User: The target is a ComF family protein.

Target sequence: MARAWACYPSEEREGHPLREVVQRFKYGRKISLGKPLGRLLARGSREFFADHPANVVVPVPLHPKRLRWRGFNQALILGREVARQWKVPMDPFILERRRETPPQTQLDEEERRKNMRGAFSVNSEKSVEGNTILLVDDVYTSGATVNECSRTLLRAGAKEVYVLTLARTV

Starting binder: QPPRIRTFIYLPIFLDGKLLVAALEKADDGEPKLYVIDYDTGKRYKPSELSPELREILRAFVRSFGVDPSIVDRLAQ

Here is the predicted structure of the unmutated complex.
Amino acid sequence: MARAWACYPSEEREGHPLREVVQRFKYGRKISLGKPLGRLLARGSREFFADHPANVVVPVPLHPKRLRWRGFNQALILGREVARQWKVPMDPFILERRRETPPQTQLDEEERRKNMRGAFSVNSEKSVEGNTILLVDDVYTSGATVNECSRTLLRAGAKEVYVLTLARTV
Amino acid sequence: QPPRIRTFIYLPIFLDGKLLVAALEKADDGEPKLYVIDYDTGKRYKPSELSPELREILRAFVRSFGVDPSIVDRLAQ
């Protein structure tokens, strides 16, 4: 199983100018180089959303204990850059992570979904009613996290949710 | 009803000095779509333009998300 969210074929002989930046982001667990990757997400997705522009960008939150330890939220950094490029406001306080969930290795899909249930809520002082929300996460593994975030937003009155995320390599 | 959740999963691929973006679009009630885009030029690849190595990377990518690898033969434009 690959642990990086960028693919480098085995016979790569020349590097794209962004190759080094992406590698540093991939290996920099405590330091974020998310601005170039946020531009990648924003540019790569712009035409997909031209007919349905988002009202607000919402990054998937880290639990406060995890954020305190790591020192940054990668989804927030990526989301900020997407928001800047698209000129759409970002609100990192709409979604709250209510509990820290354990790693979901070896769990089947139903167990992963059950493990994520209730992990997120919408801040009681915020409204998402009628909004088209762009939900940004840094790494997509099983979809359980973004699916639960999306359902939470829809239950709170959001009109629709678009998710932008990066894959791990295979 | 129209889809209320649409997910775009991006995989950057560095190949032959180029940066490509594979974008897998999944929707609530639709078939998934796969795009392959040159990041710098915005060119959207057709299946006939995929090298064998790139095709295998793309097949592995979509398979990891439960999508039939035959989608690589019908890239969205």
């Amino acid at each position: 199983m690959a642990r990086a969210w960028a693919c480098y074929p085995s016979e790569e002989r020349e590097g794209h100018p962004l190759r080094e930046v992406v590698q540093r982001f991939k290996y920099g667990r405590k330091i974020s180089l998310g601005k170039p990757l946020g531009r990648l997400l924003a540019r790569g997705s712009r035409e997909f959303f031209a007919d349905h522009p988002a009202n607000v960008v919402v990054p998937v939150p880290l639990h406060p204990k995890r954020l305190r330890w790591r020192g940054f939220n990668q989804a927030l950094i990526l989301g900020r850059e997407v928001a800047r490029q698209w000129k759409v406001p970002m609100d990192p306080f709409i979604l709250e992570r209510r509990r820290e969930t354990p790693p979901q290795t070896q769990l089947d899909e139903e167990e992963r979904r059950k493990n994520m249930r209730g992990a997120f809520s919408v801040n009681s002082e915020k409204s998402v009613e009628g909004n088209t929300i762009l939900l940004v996460d840094d790494v997509y593994t099983s979809g359980a996290t973004v699916n639960e975030c999306s359902r939470t937003l829809l239950r709170a009155g959001a009109k629709e949710v678009y998710v932008l995320t990066l894959a791990r390599t295979v | 009803q129209p889809p209320r959740i649409r997910t775009f999963i991006y995989l950057p691929i560095f190949l032959d000095g180029k940066l490509l973006v594979a974008a897998l679009e999944k929707a609530d009630d639709g078939e998934p779509k796969l795009y392959v885009i040159d990041y710098d030029t915005g060119k959207r690849y057709k299946p006939s333009e995929l090298s064998p190595e790139l095709r295998e990377i793309l097949r592995a990518f979509v398979r990891s998300f439960g999508v039939d690898p035959s989608i690589v033969d019908r890239l969205a434009q």

Reply: All structures and binding effects here are predictions, not measurements, and may be mistaken.

User: Binder Ile9 touches target Tyr140, Thr165 and Ala167, while binder Arg44 pairs with target Glu47 and touches Phe48. Would you expect Ile9→Val + Arg44→Lys to help engagement?

Reply: No, predicted engagement seems unaffected, so the parent sequence stays. Valine keeps the same partners, and lysine keeps the salt bridge though not Phe48, suggesting these similar side chains suffice.

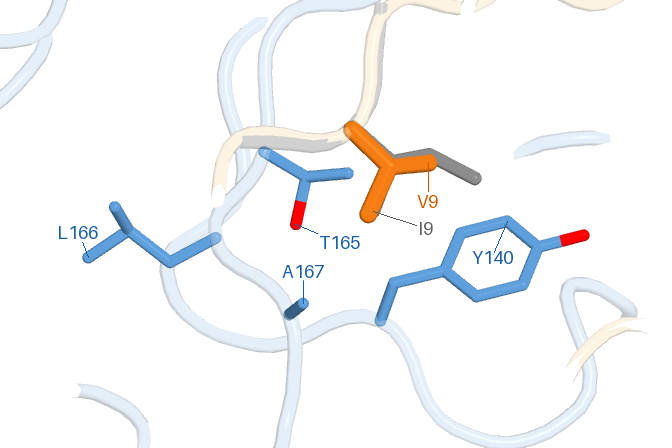
Ile9→Val, old side chain gray and new orange, with target Tyr140, Thr165 and Ala167 in blue. In every panel, a dashed line is a polar contact in that particular model; the text follows the consensus of the predictions, so the two can differ.

User: Binder Tyr10 touches target Leu41 and Phe48 and hydrogen-bonds to the Gly44 and Ser45 backbone. Binder Phe14 contacts a target patch including Tyr8, His16 and Leu18. True or false: Tyr10→Ile + Phe14→Glu would cost some binding.

Reply: False; predicted binding improves, and this becomes the parent sequence. Ile10 nestles against target Leu41, Leu164 and Leu166, while Glu14 makes a backbone hydrogen bond with target Arg3. Isoleucine may suit those leucines, but neither mutation is tested alone.

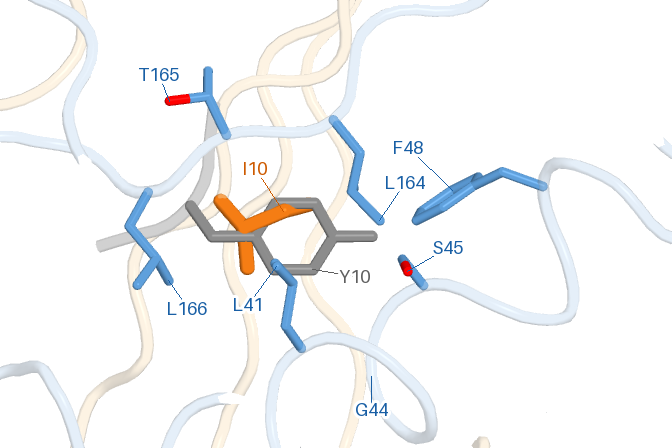
Tyr10→Ile with target Leu41, Phe48, Leu164 and Leu166.

User: Binder Ile37 rests on target Phe48. How does Ile37→Arg change affinity?

Reply: It is predicted to raise it, and the mutation is kept. Arg37 forms a salt bridge with target Glu47, so complementing that helix's negative charge probably explains the gain.

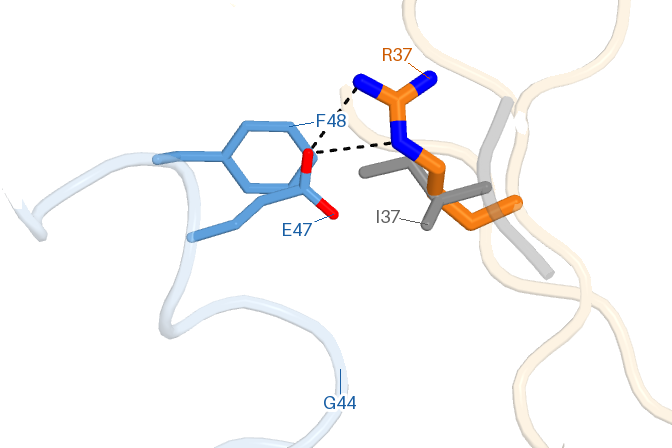
Ile37→Arg with target Gly44, Glu47 and Phe48.

User: Binder Glu14 now touches target Tyr8 and hydrogen-bonds to His16. Should Glu14→Gln help engagement?

Reply: No, modelled engagement is about the same, so Glu14 stays. Glutamine touches target His16 without the hydrogen bond, suggesting that neither bond nor charge is essential.

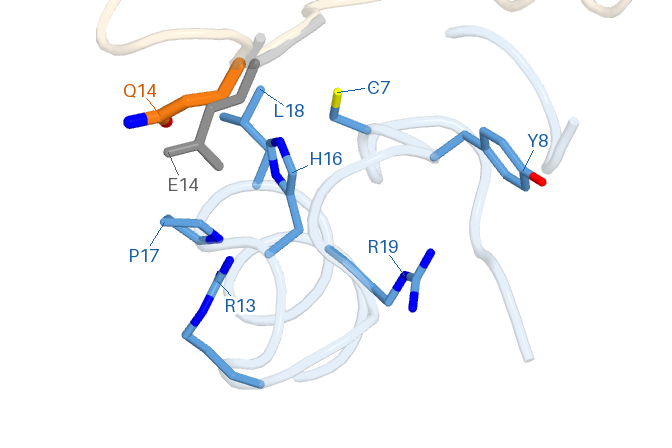
Glu14→Gln with target Tyr8 and His16.

User: Binder Tyr35 lies against target Phe48, and Glu14 against target Tyr8 and His16. True or false: Glu14→Asn + Tyr35→Met would cost binding.

Reply: True, predicted binding falls, and both are dropped. Asn14 only grazes target Pro9, while Met35 still reaches Phe48. Either the shorter reach at 14 or the missing aromatic ring at 35 could be responsible.

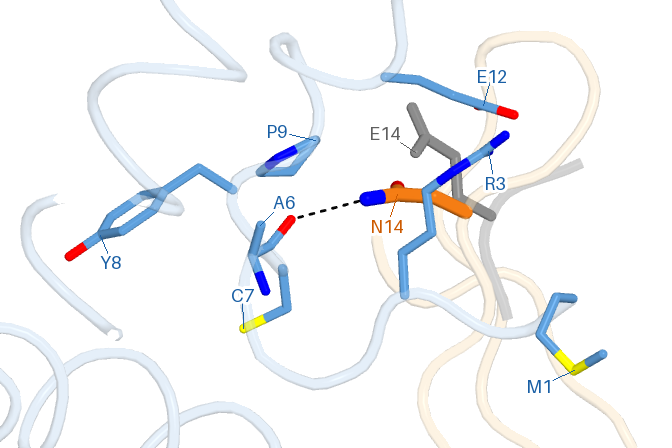
Glu14→Asn with target Tyr8 and Pro9.

User: Binder Glu14 and Tyr35 have those same partners, while Leu15 has no stable one. How does Glu14→Asp + Leu15→Ile + Tyr35→Pro change affinity?

Reply: Computed affinity drops, so the parent sequence stands. Asp14 pairs with target Arg19, Ile15 remains unengaged, and Pro35 touches target Phe48, but both salt bridges to target Glu47 disappear. Proline may distort its strand, though its effect is not isolated.

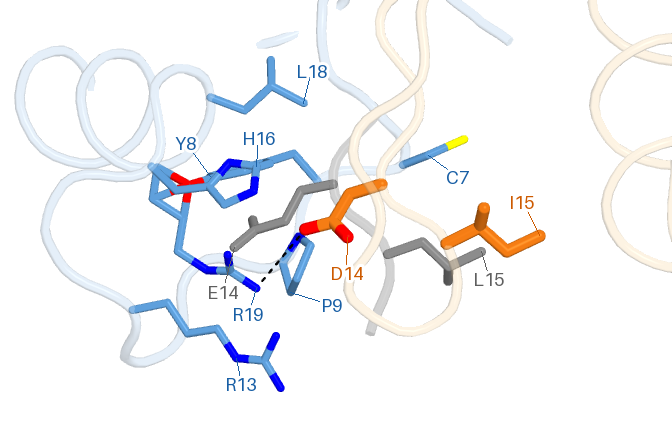
Glu14→Asp + Leu15→Ile with target Tyr8, His16 and Arg19.

User: Binder Arg6 hydrogen-bonds to target His52, touches Tyr162 and pairs backbones with Val161 and Val163. Binder Gly17 brushes target Arg13. Would you expect Arg6→Ile + Gly17→Trp to help?

Reply: No, it is predicted to hinder engagement severely, and is discarded. No reliable bound arrangement emerges, so contacts cannot explain the loss. Removing either arginine's interactions or a flexible loop glycine might contribute.

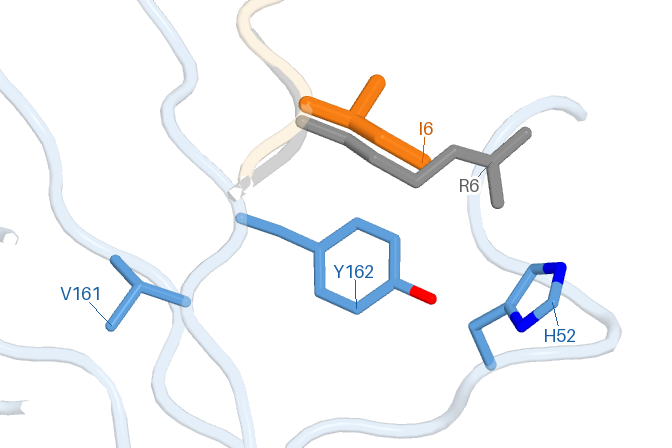
Arg6→Ile overlaid on the parent sequence's pose, with target His52, Val161 and Tyr162.

User: Binder Gly17 skims target Arg13, and Phe61, on the binder's helix, touches target Ala167. True or false: Gly17→Tyr + Phe61→Asp would cost binding.

Reply: False; predicted binding is retained, and the parent sequence is unchanged. Neither new residue holds a contact, so Phe61's may be dispensable, although a new salt bridge from binder Glu14 to target Arg13 could compensate.

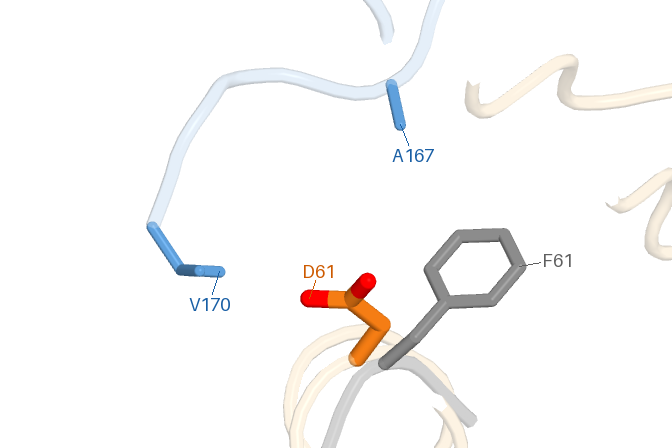
Phe61→Asp with target Ala167 and Val170.

User: Binder Thr7, Ile9 and Phe65 all touch target Tyr140, with Thr7 also reaching Val163 and the others Ala167. How does Thr7→Ile + Ile9→Val + Phe65→Asn change affinity?

Reply: Expected affinity rises, and all three carry forward. Each still touches target Tyr140, which gains a hydrogen bond from binder Lys26. Isoleucine may suit this hydrophobic patch better than threonine, but the credit cannot be divided.

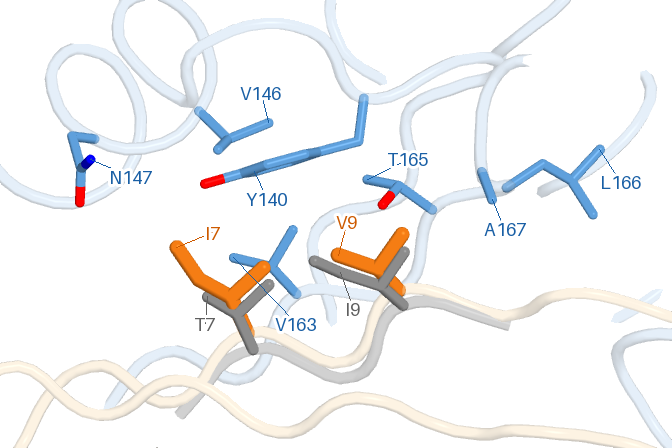
Thr7→Ile + Ile9→Val with target Tyr140, Val163 and Ala167.

User: Binder Phe8 sits against target Phe48 and Phe49, while binder Ser64 has no lasting contact. Should Phe8→Ser + Ser64→Trp help engagement?

Reply: No, modelled engagement is far worse, and neither is kept. Ser8 preserves the backbone pairing but loses both aromatic partners, while Trp64 reaches target Cys7. Breaking up the aromatic cluster is the likelier cause.

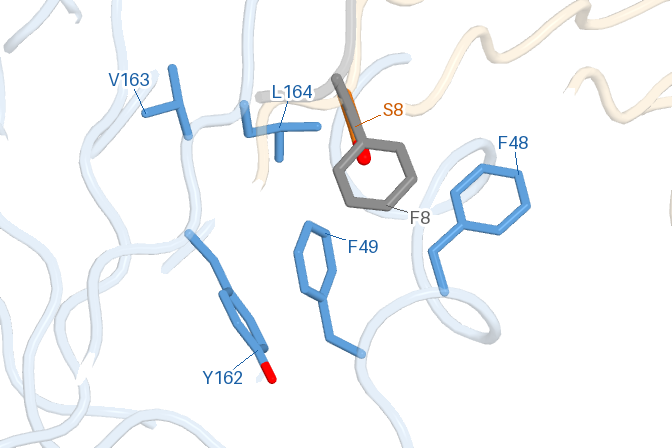
Phe8→Ser with target Phe48 and Phe49.

User: Binder Ile10 contacts target Leu41, Ser45 and Leu164, and binder Phe61 meets target Ala167. True or false: Ile10→Lys + Phe61→Trp would cost binding.

Reply: True, the predicted loss is large, so the parent sequence stays. The binder shifts, with Lys10 hydrogen-bonding to target Ser45 and nearby backbone, and Trp61 still on Ala167. Burying a charge among leucines may cost more than those bonds repay.

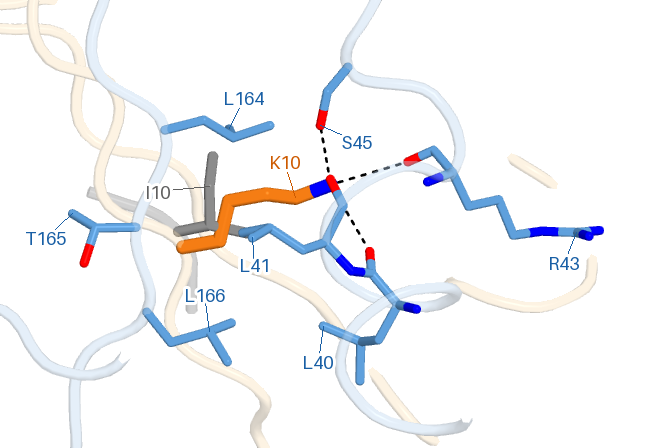
Ile10→Lys with target Leu41, Ser45 and Leu164.

User: Binder Glu14 now only grazes the target's first three residues. How does Glu14→Pro change affinity?

Reply: It probably leaves computed affinity unchanged, and is not adopted. Proline touches target Tyr8, and this position seems tolerant even of a constrained backbone.

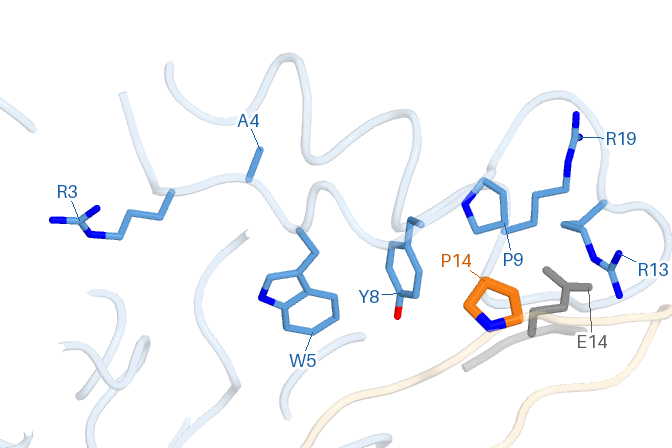
Glu14→Pro with target Arg3 and Tyr8.

User: Binder Glu14 is barely engaged, and loop residue Lys43 has no regular partner. Would Glu14→Pro + Lys43→Arg help?

Reply: No, predicted engagement seems unaffected, so neither carries forward. Pro14 meets target Arg19 this time, while binder Arg43 keeps lysine's charge and finds no partner, presumably adding little.

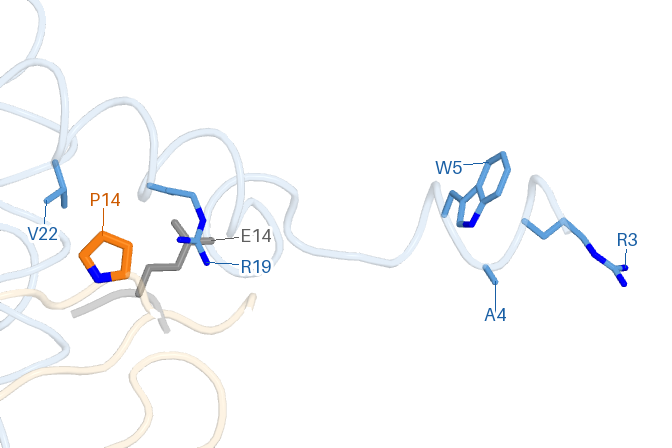
Glu14→Pro with target Arg19 and Val22.

User: Binder Arg37 pairs with target Glu47 and touches Phe48. True or false: Arg37→Ile would cost binding.

Reply: True, modelled binding weakens, so arginine stays. Isoleucine retains target Phe48 but loses Glu47, supporting the salt bridge as the source of arginine's advantage.

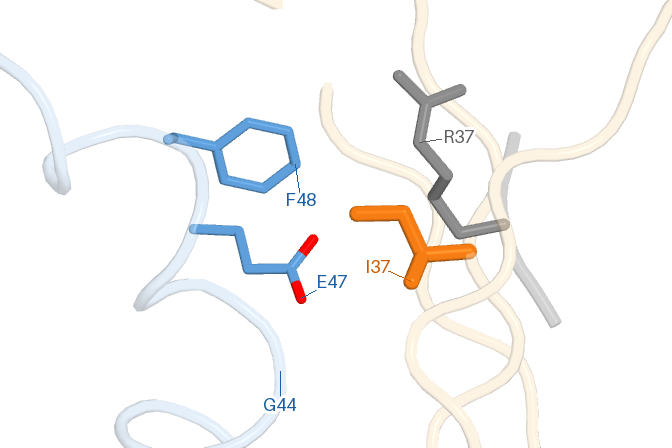
Arg37→Ile with target Glu47 and Phe48.

User: Binder Ile5 rests on target Ser150 and Leu154, while binder Glu53 makes no consistent contact. How does Ile5→Leu + Glu53→Leu change affinity?

Reply: It is expected to lower it, and the design is set aside. Leu5 trades target Leu154 for Val161, and Leu53 stays unengaged. Isoleucine's shape may fit better, or the binder's helix may prefer glutamate.

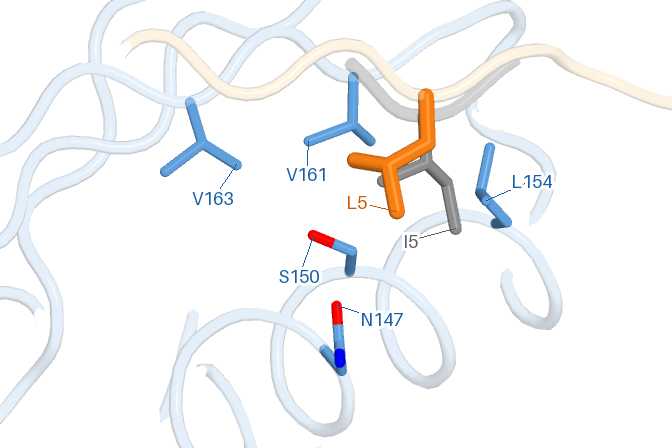
Ile5→Leu with target Ser150, Leu154 and Val161.

User: In a binder loop, Tyr39 covers target Leu40, Arg43 and Gly44, and Arg44 pairs with target Glu47. Would you expect Tyr39→Trp + Arg44→Ala to help?

Reply: No, it is predicted to hinder engagement, so both are dropped. Trp39 keeps tyrosine's partners, but Ala44 makes no contact, and binder Arg37 also loses its salt bridge. Leaving target Glu47 unpaired plausibly contributes.

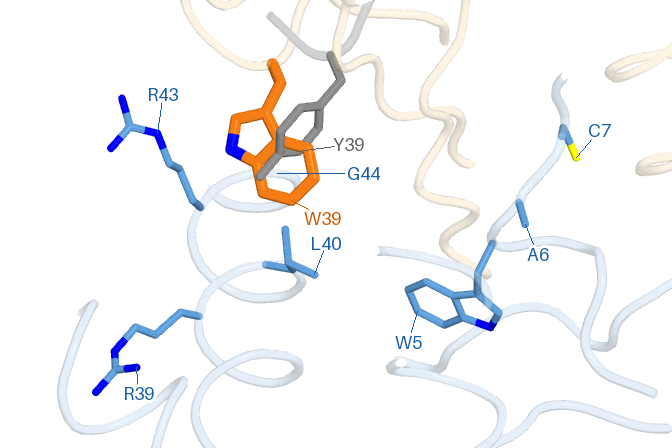
Tyr39→Trp with target Leu40, Arg43 and Gly44.

User: Binder Pro12 touches target Leu40 and Leu166, while binder Pro32 has no stable partner. True or false: Pro12→Phe + Pro32→Val would cost binding.

Reply: False; it gains predicted binding, and both are kept. Phe12 adds target Trp5 and Leu41 to proline's partners, while Val32 remains unengaged. The ring probably fills this hydrophobic site better, though removing prolines from strands could also help.

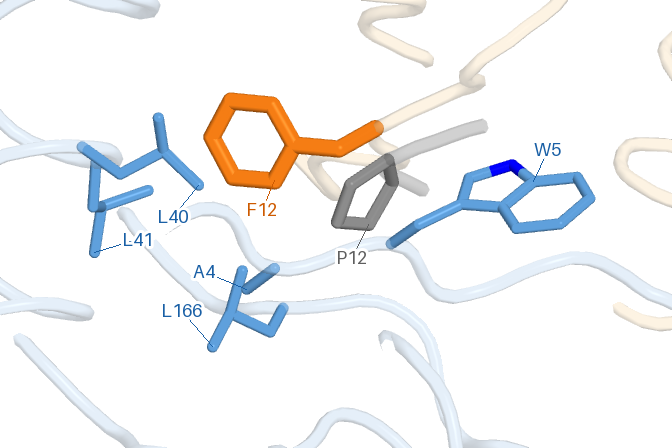
Pro12→Phe with target Trp5, Leu40, Leu41 and Leu166.

User: Which design is best overall, and what does this target want?

Reply: The best design, predicted to bind far better than the start, is: QPPRIRIFVILFIELDGKLLVAALEKADDGEVKLYVRDYDTGKRYKPSELSPELREILRAFVRSNGVDPSIVDRLAQ

It carries Thr7→Ile + Ile9→Val + Tyr10→Ile + Pro12→Phe + Phe14→Glu + Pro32→Val + Ile37→Arg + Phe65→Asn.

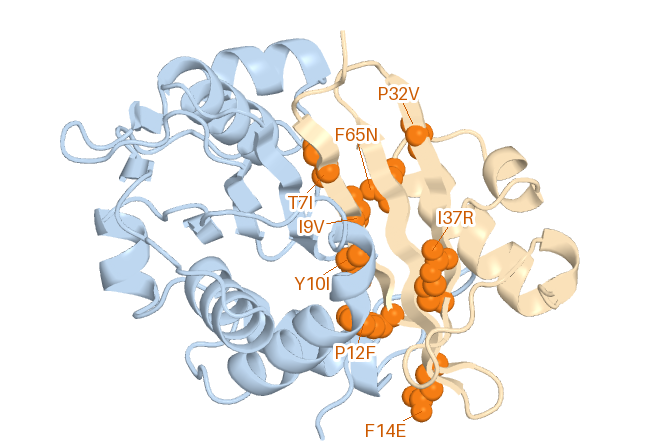
The final complex, target pale blue and binder pale orange, with mutated side chains as orange spheres.

The predictions favor a binder strand that pairs its backbone with target Val161, Val163, Thr165 and Ala167 and is hydrophobic on both faces. On one face, branched residues at binder positions 5, 7 and 9 meet target Leu154, Val163 and Tyr140. On the other, they favor an aromatic at 8 against target Phe48 and Phe49, an aliphatic at 10 among the leucines, and an aromatic at 12 beside target Trp5. The clearest single gain is arginine at binder position 37, opposite target Glu47, while position 14 accepts glutamate, glutamine or proline.

Judging from combined mutations, the predictions disfavor a small polar residue at binder position 8, a charge at 10, replacing Tyr35, and changes that leave target Glu47 without a positive partner.